The target is a bacterial pyridoxine/pyridoxamine 5'-phosphate oxidase.

Target sequence: MQLLEQALARFAEVYGRAAEAADVVDHTACTLATCSASGWPQVRTVLLKGYDERGFAFYTNRHSRKGQALAENPRAAVCFHWAPLAEQVVIEGVVTPVAEAEADAYWAGRPRESQIGGWASHQSRGLESREVLEQRVAEYAARFPDGEAVPRPPHWSGYRLAPVRIEFWRARPGRLHERDVYEHTAEGWCHRLLNP

Starting nanobody, numbered sequentially along the chain: QVQLVESGGGLVQAGGSLRLSCAASGFTGNIATRWWYRQAPGKEREWVAAILFYRDLPWYADSVKGRFTISRDNAKNTVYLQMNSLKPEDTAVYYCNVEQRERGEPLQSYWGQGTQVTVSA

Co-folded model of the target and the binder:
Amino acid sequence: MQLLEQALARFAEVYGRAAEAADVVDHTACTLATCSASGWPQVRTVLLKGYDERGFAFYTNRHSRKGQALAENPRAAVCFHWAPLAEQVVIEGVVTPVAEAEADAYWAGRPRESQIGGWASHQSRGLESREVLEQRVAEYAARFPDGEAVPRPPHWSGYRLAPVRIEFWRARPGRLHERDVYEHTAEGWCHRLLNP
Amino acid sequence: QVQLVESGGGLVQAGGSLRLSCAASGFTGNIATRWWYRQAPGKEREWVAAILFYRDLPWYADSVKGRFTISRDNAKNTVYLQMNSLKPEDTAVYYCNVEQRERGEPLQSYWGQGTQVTVSA
């Protein structure tokens, strides 16, 4: 556990620098890789919404392609690439759902427009036109009038990637890039360097 | 040499219960994750329950949540799957899986031979 705490502290340091970098548009953005039961890989951008010793949290529609892939195979990876910093963090692990109360608390803090969008969007499913989506938004906005709490849809929830491997990459002159790996092994958490 | 042995399968009426065991031997050191999978006739193998070694954190597939409970006994190097309120749809061969990584090596996956669970209507 001590080496996992060290890895999280290193993540916090680089993540914090990314948050302050003027030319990093969204430091929370990362690529999430999932793999269906058949072994077919899929990727997409998700936004990191929090992290601690339990893992790395993001929220999504459970009926989306990524939600379906995670239901079939909870193994996943995320890659943060902050090009202006010339740094990358790759995290491999197992995804678990967040507790319902945790998802409710996170949902309650979201802007109302985002809450209505969460109800109206059938993420990853076919959409006949933008007008159909706009109509659903209007219907749900009417269903949840101003001044009423918008409940969390059952299909909208959070996931937490519990890490088993965290790799830090930093560019250096002469292609002698720094690579540090923290991984859980039979000996517990270990740290080692990799050749560039 | 590493070995995983499942036991506790059998025939049970719908609504009944079974407890599966998976004894692991020959493993040295920590095991990263212990899994239960199942495979029904003509279907793909699917995960059912898991427990992460460095945390006491179980999780379950939606189809069994609230009915199945995974637990472990570290002294016996054994994981259990308590299956309650069984349905005919739970009929499958149940497999134990262990994931472990030696330092500097790729993650390795080990499988047991499986135990049959049959739930009659």

All structures and outcomes here were computed rather than measured, with each effect judged by comparing predicted interfaces.

## Variant 1

G29->W + R101->K was predicted to weaken binding greatly. In the starting design, G29 in CDR1 only grazed the target's A186. R101 in CDR3 lay against target residues E183 and T185, formed a salt bridge with E183 and shared a main-chain hydrogen bond with A186. The variant could not be placed reliably on the target, so neither substitution could be singled out. The starting design remained the baseline.

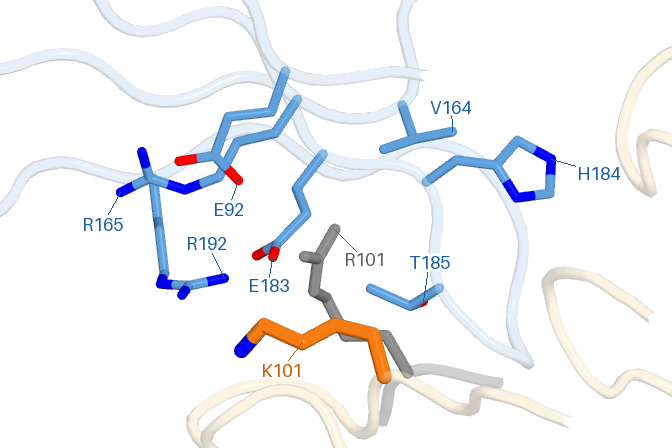
R101->K near target residues E183, H184 and T185, with the old side chain in gray, the new one in orange and the target in blue. Each close-up shows one of several predicted models, with close polar atoms joined by dashes; the text goes by what most predictions agree on, which may be fewer bonds.

## Variant 2

With G29->R + L52->P, computed binding went down sharply. Both positions had been marginal, G29 beside the target's A186 and L52, in CDR2, beside its A162. The model found no convincing binding mode. Replacing a flexible glycine or introducing a rigid proline can reshape a loop, which might explain the loss, but the pair left the cause open and was dropped.

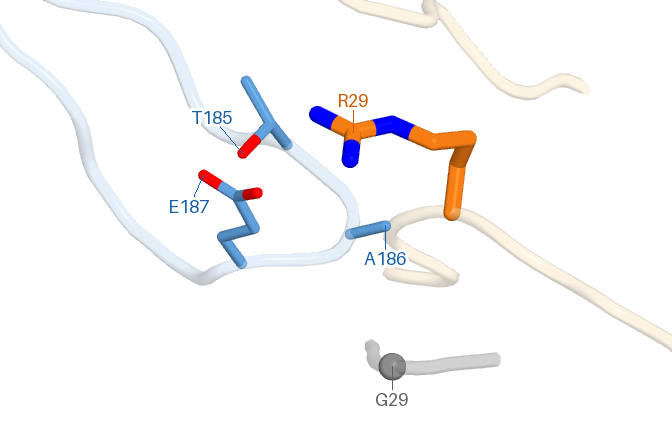
G29->R near target residues T185, A186 and E187, with the variant superimposed on the earlier design's pose.

## Variant 3

E102->Q made the modelled interaction stronger. This CDR3 position only brushed the target's T185 and A186, before and after. Next door, the binder's R103 gave up a hydrogen bond to the backbone of target H191 and gained a salt bridge with target E187. Removing a negative charge near that acidic residue may have favored the new pairing. The variant became the baseline.

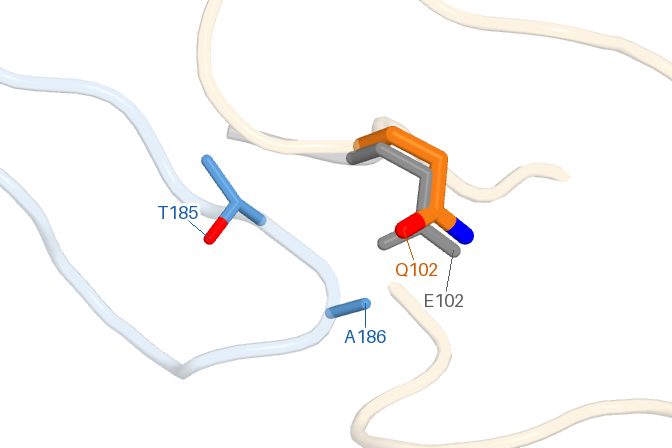
E102->Q beside target residues T185 and A186.

## Variant 4

R55->S + G104->T had a large negative predicted effect. R55 in CDR2 had rested against the target's R54 and hydrogen-bonded to the backbone of its E53, while G104 in CDR3 had sat at the fringe of target E183 and R192. Serine may have been too short to cover R54, or threonine may have constrained CDR3, but the modelled complex was too uncertain to tell. Neither was kept.

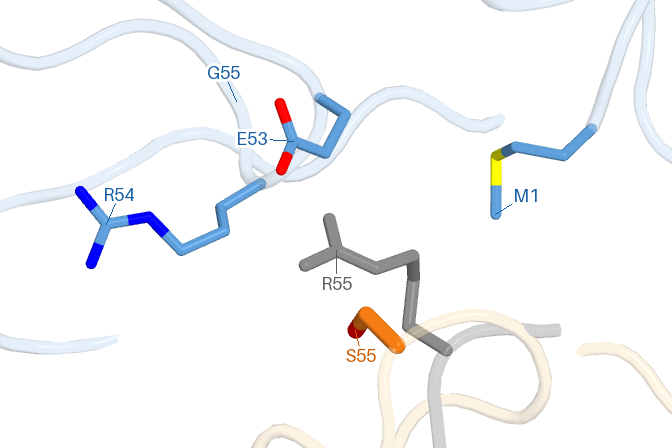
R55->S near target residues M1, E53 and R54.

## Variant 5

G29->Q + N30->D was predicted to bind far more weakly. N30 had held CDR1 against the target's A186 through packing and hydrogen bonds, including one between the two backbones. Neither new residue kept a consistent contact. The binder's Y54 also left target H184 and W189, its F53 moved against H184, and its R103 stopped packing against target E187. This suggested a wider shift of the interface, attributable to neither substitution alone. The baseline stood.

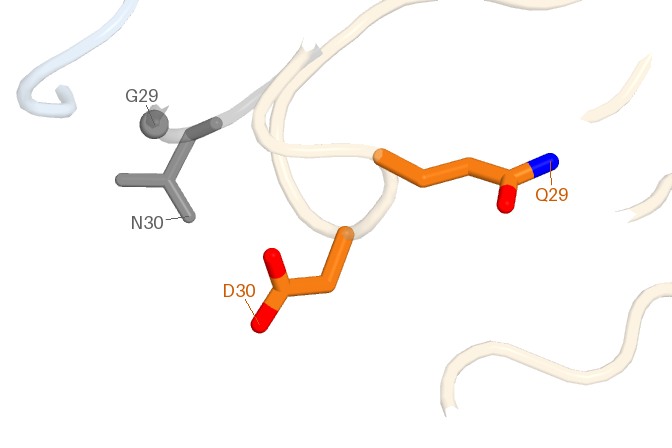
G29->Q + N30->D, with the old binder superimposed on the new pose and no target residue near enough to draw.

## Variant 6

R101->K alone sent computed binding down steeply. Lysine preserved the salt bridge with the target's E183, the packing against E183 and T185, and the main-chain bond to A186. It lacked the hydrogen bonds that arginine made in the current baseline to the backbone of target V164 and H184. Positive charge was apparently not enough: arginine's flat guanidinium group can donate hydrogen bonds across a span that lysine's single amino group cannot cover. R101 was retained.

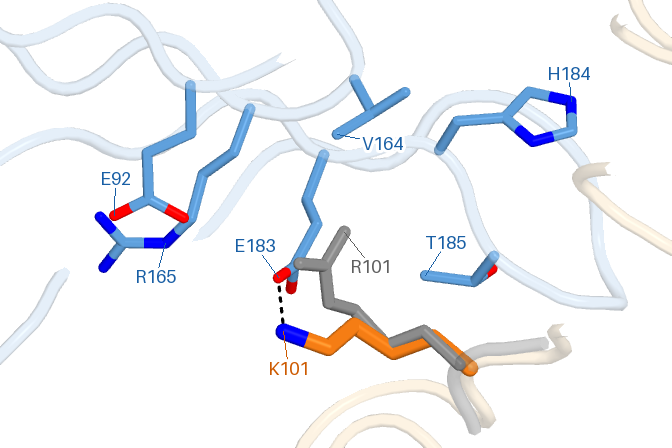
R101->K among target residues V164, E183, H184 and T185.

## Variant 7

The modelled interaction became much weaker with Y54->W + R101->N. Y54 in CDR2 had nestled against the target's L4, H184 and W189 and hydrogen-bonded to the backbone of its P163. Tryptophan is bulkier and has no hydroxyl, while asparagine lacks the reach and charge that R101 brought to target E183. No dependable pose emerged. Given the lysine result, losing R101 could have sufficed, so the effect of W54 stayed unknown. The pair was discarded.

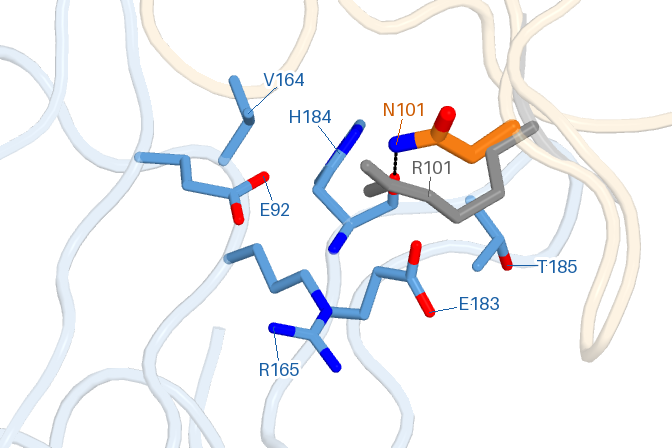
R101->N near target residues V164, E183, H184 and T185.

## Variant 8

I31->L left predicted binding about the same. The CDR1 isoleucine had only skimmed the target's H184, and leucine made no persistent contact. The binder's Y54 picked up packing against target M1 and P163 without a net benefit. Exchanging similar hydrophobic side chains seemed to matter little at this peripheral position, and I31 stayed.

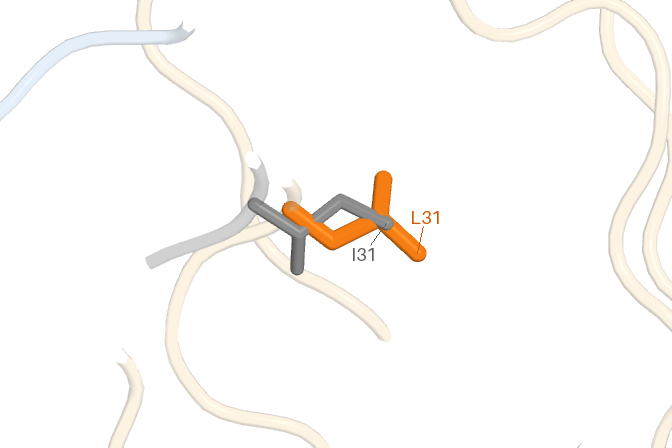
I31->L, with no target residue within drawing range.

## Variant 9

N30->D + R55->L was predicted to bind far more tightly. D30 kept the packing and main-chain bond with the target's A186, though it lost asparagine's additional hydrogen bond to that backbone. L55 still lay against target R54 but gave up the bond to E53, and the binder's W35 lost contact with target V94.

These losses did not explain the gain. One possibility is that leucine covered the nonpolar stem of target R54 without placing another positive charge beside it, but neither substitution was tested alone. The result did show that D30 could be accommodated, pointing to Q29 or the combination as the trouble in variant 5. Both substitutions entered the baseline.

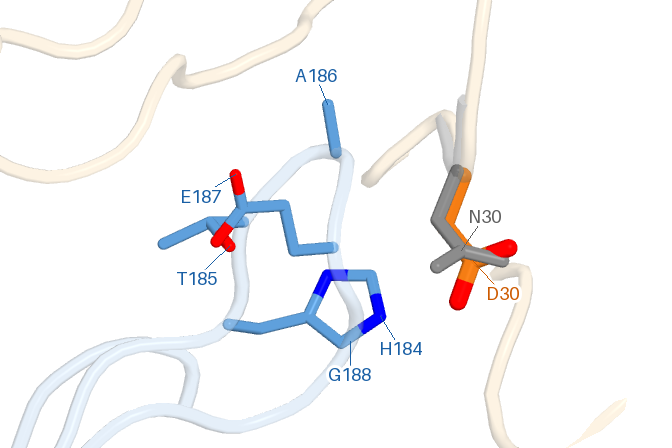
N30->D beside target residues T185, A186 and E187.

## Variant 10

For G29->M + G104->K, the predicted effect was strongly negative. Both glycines had been on the rim, G29 near the target's A186 and G104 near its E183 and R192, and the variant had no trustworthy pose. Lysine might have been repelled by R192. However, every variant that replaced G29 had fared badly, hinting that CDR1 relied on glycine's small size or backbone freedom, although that change was never isolated. Both glycines stayed.

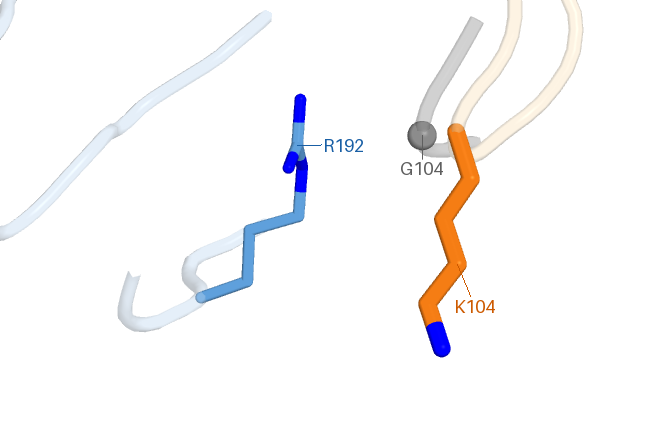
G104->K near target residue R192.

## Variant 11

W59->P weakened the modelled interaction. The CDR2 tryptophan had covered the target's strand residues V94 and T96, whereas proline reached only T96. The binder's Y54 came away from target H184 and W189, and its L57 from T96. New contacts, from binder A32 to target H184 and from binder W35 and L52 to target V94, did not compensate. The broad aromatic ring probably helped seat CDR2, though proline's backbone restriction could also have contributed. W59 was kept.

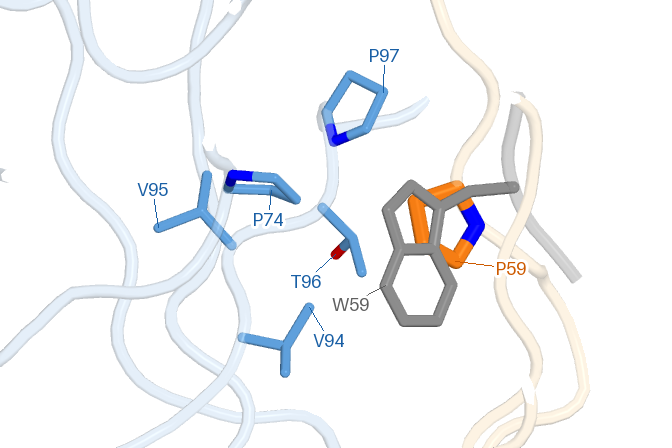
W59->P near target residues P74, V94, T96 and P97.

## Variant 12

Computed binding was essentially unchanged by L52->I. Leucine had made only glancing contact with the target's A162 and V164, while isoleucine settled against its V94. The binder's W35 also regained V94, and its W59 reached target P97. The extra contacts brought no clear advantage, suggesting that either hydrophobic shape suited this spot. The baseline kept leucine.

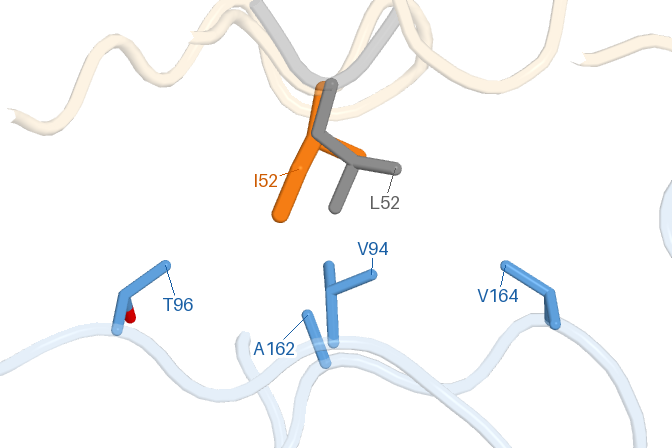
L52->I among target residues V94, T96, A162 and V164.

## Variant 13

R101->T was predicted to weaken binding severely. Threonine still touched the target's E183 and T185 and kept the main-chain bond to A186, but lost the E183 salt bridge and the hydrogen bonds to the V164 and H184 backbone. The binder's R103 also stopped packing against target E187 and C190, and its L57 against target T96. A short, neutral side chain apparently could not anchor CDR3 as arginine did, and it was not adopted.

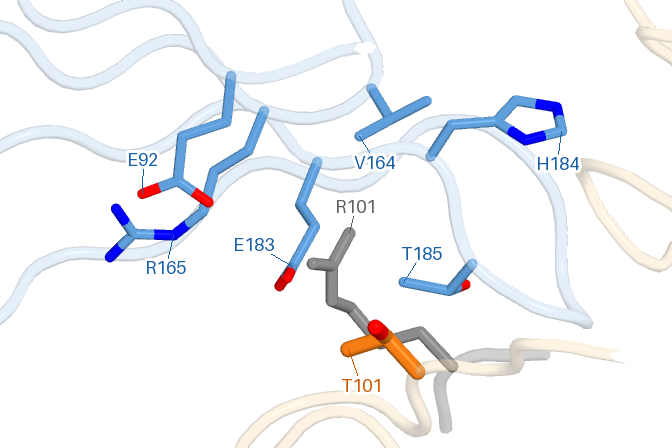
R101->T near target residues V164, E183, H184 and T185.

## Variant 14

With A32->L, computed binding went up. The CDR1 alanine had scarcely reached the target's H184, whereas leucine packed against both H184 and V164. The binder's Y54 also gained contact with target M1, and its W59 with target P74. The larger nonpolar side chain probably filled spare room beside the same target residues whose backbone R101 held. This variant became the baseline.

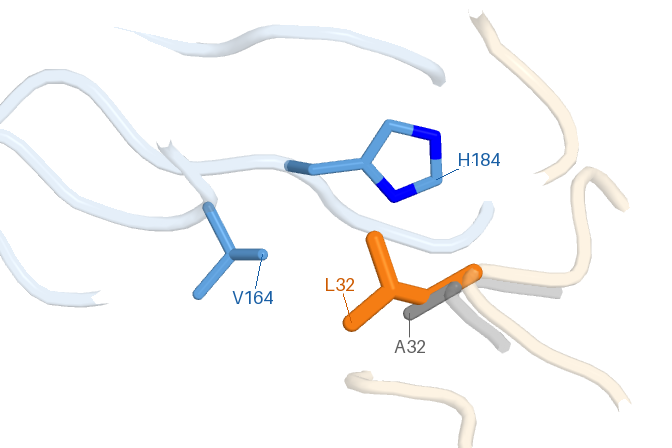
A32->L beside target residues V164 and H184.

## Variant 15

G104->H had a roughly neutral predicted effect. Glycine had been at the edge of the target's E183 and R192, and histidine leaned against R192, a contact that seemed to add little. Position 104 could evidently accept a side chain, so the earlier losses with threonine and lysine may have reflected those particular residues or their partner substitutions. The baseline was unchanged.

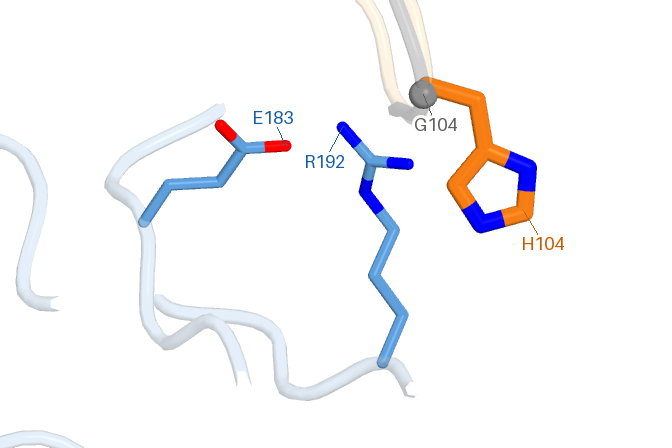
G104->H near target residues E183 and R192.

## Variant 16

The R101->P variant was predicted to bind much more weakly. Of arginine's interactions, only the main-chain bond to the target's A186 survived. The binder's R103 also lost its packing and salt bridge with target E187 and came close to the like-charged target R192. Proline offered none of arginine's side-chain hydrogen bonding and may have distorted CDR3 as well. R101 stayed.

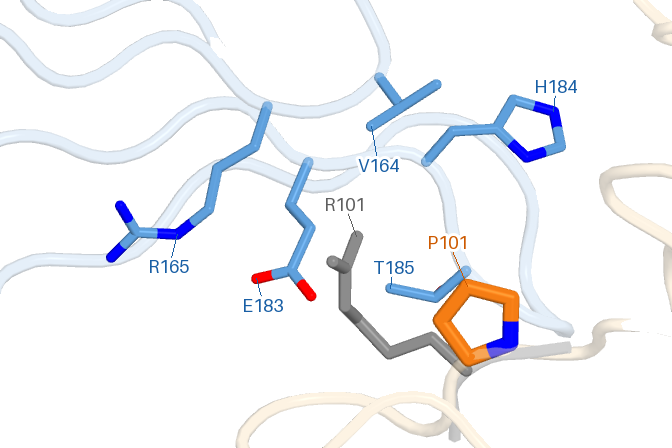
R101->P near target residues V164, E183, H184 and T185.

## Variant 17

R103->K made little difference to computed binding. Lysine lay against the target's E187 and C190 as arginine had, but without the E187 salt bridge. Unlike position 101, this site seemed content with either long, basic side chain. The result also suggested that the salt bridge alone did not account for the gain from E102->Q. The baseline retained R103.

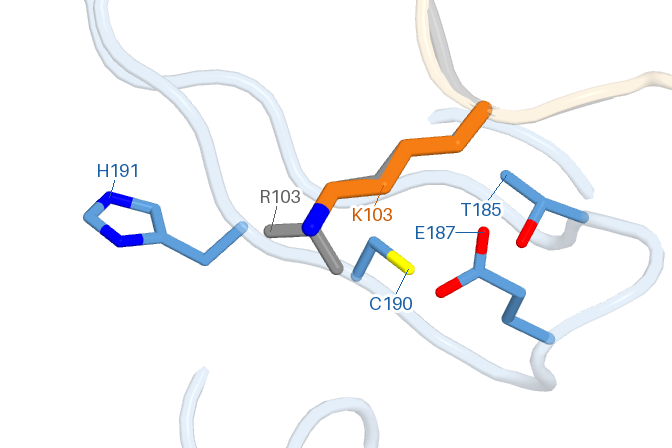
R103->K near target residues E187 and C190.

## Final design

The best design carried N30->D + A32->L + R55->L + E102->Q. It was predicted to bind far more tightly than the starting nanobody, with a confidently modelled interface.

Final sequence: QVQLVESGGGLVQAGGSLRLSCAASGFTGDILTRWWYRQAPGKEREWVAAILFYLDLPWYADSVKGRFTISRDNAKNTVYLQMNSLKPEDTAVYYCNVEQRQRGEPLQSYWGQGTQVTVSA

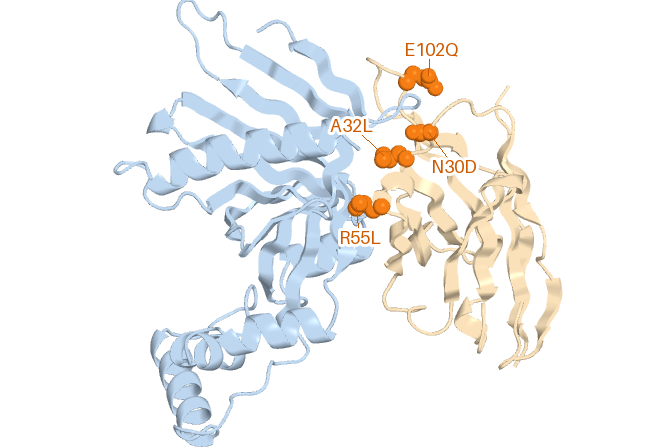
The final complex, with the target in pale blue, the binder in pale orange and the side chains that differ from the start as orange spheres.

## What the predictions favor

The predictions favored arginine at binder position 101 most clearly. It paired with the target's E183 and hydrogen-bonded to the backbone of V164 and H184, and even lysine was a poor substitute. The adjoining target loop was held by main-chain bonds from binder D30 and R101 to A186, with Q100 packed alongside. Neutral glutamine was preferred to glutamate at binder position 102, while either arginine or lysine served at 103, against target E187 and C190.

Around this anchor, the models favored nonpolar coverage: binder L32 on target V164 and H184, and a broad aromatic at 59 over target P74, V94 and T96. Binder Y54 lay against target M1, L4, H184 and W189 and bonded to the P163 backbone, though it was never varied alone. Binder L55, against target R54, was favored together with D30. The binder's W35, Y37, W47 and E99 engaged the target's A71, P74 and R75 patch, including a salt bridge from E99 to R75, but their importance went untested.

The predictions argued against replacing binder R101 or putting proline at 59 and, less certainly because the changes came in pairs, against replacing G29 or putting proline at 52. Conservative swaps at 31 and 52 and histidine at 104 were tolerated, but their added contacts brought no predicted gain.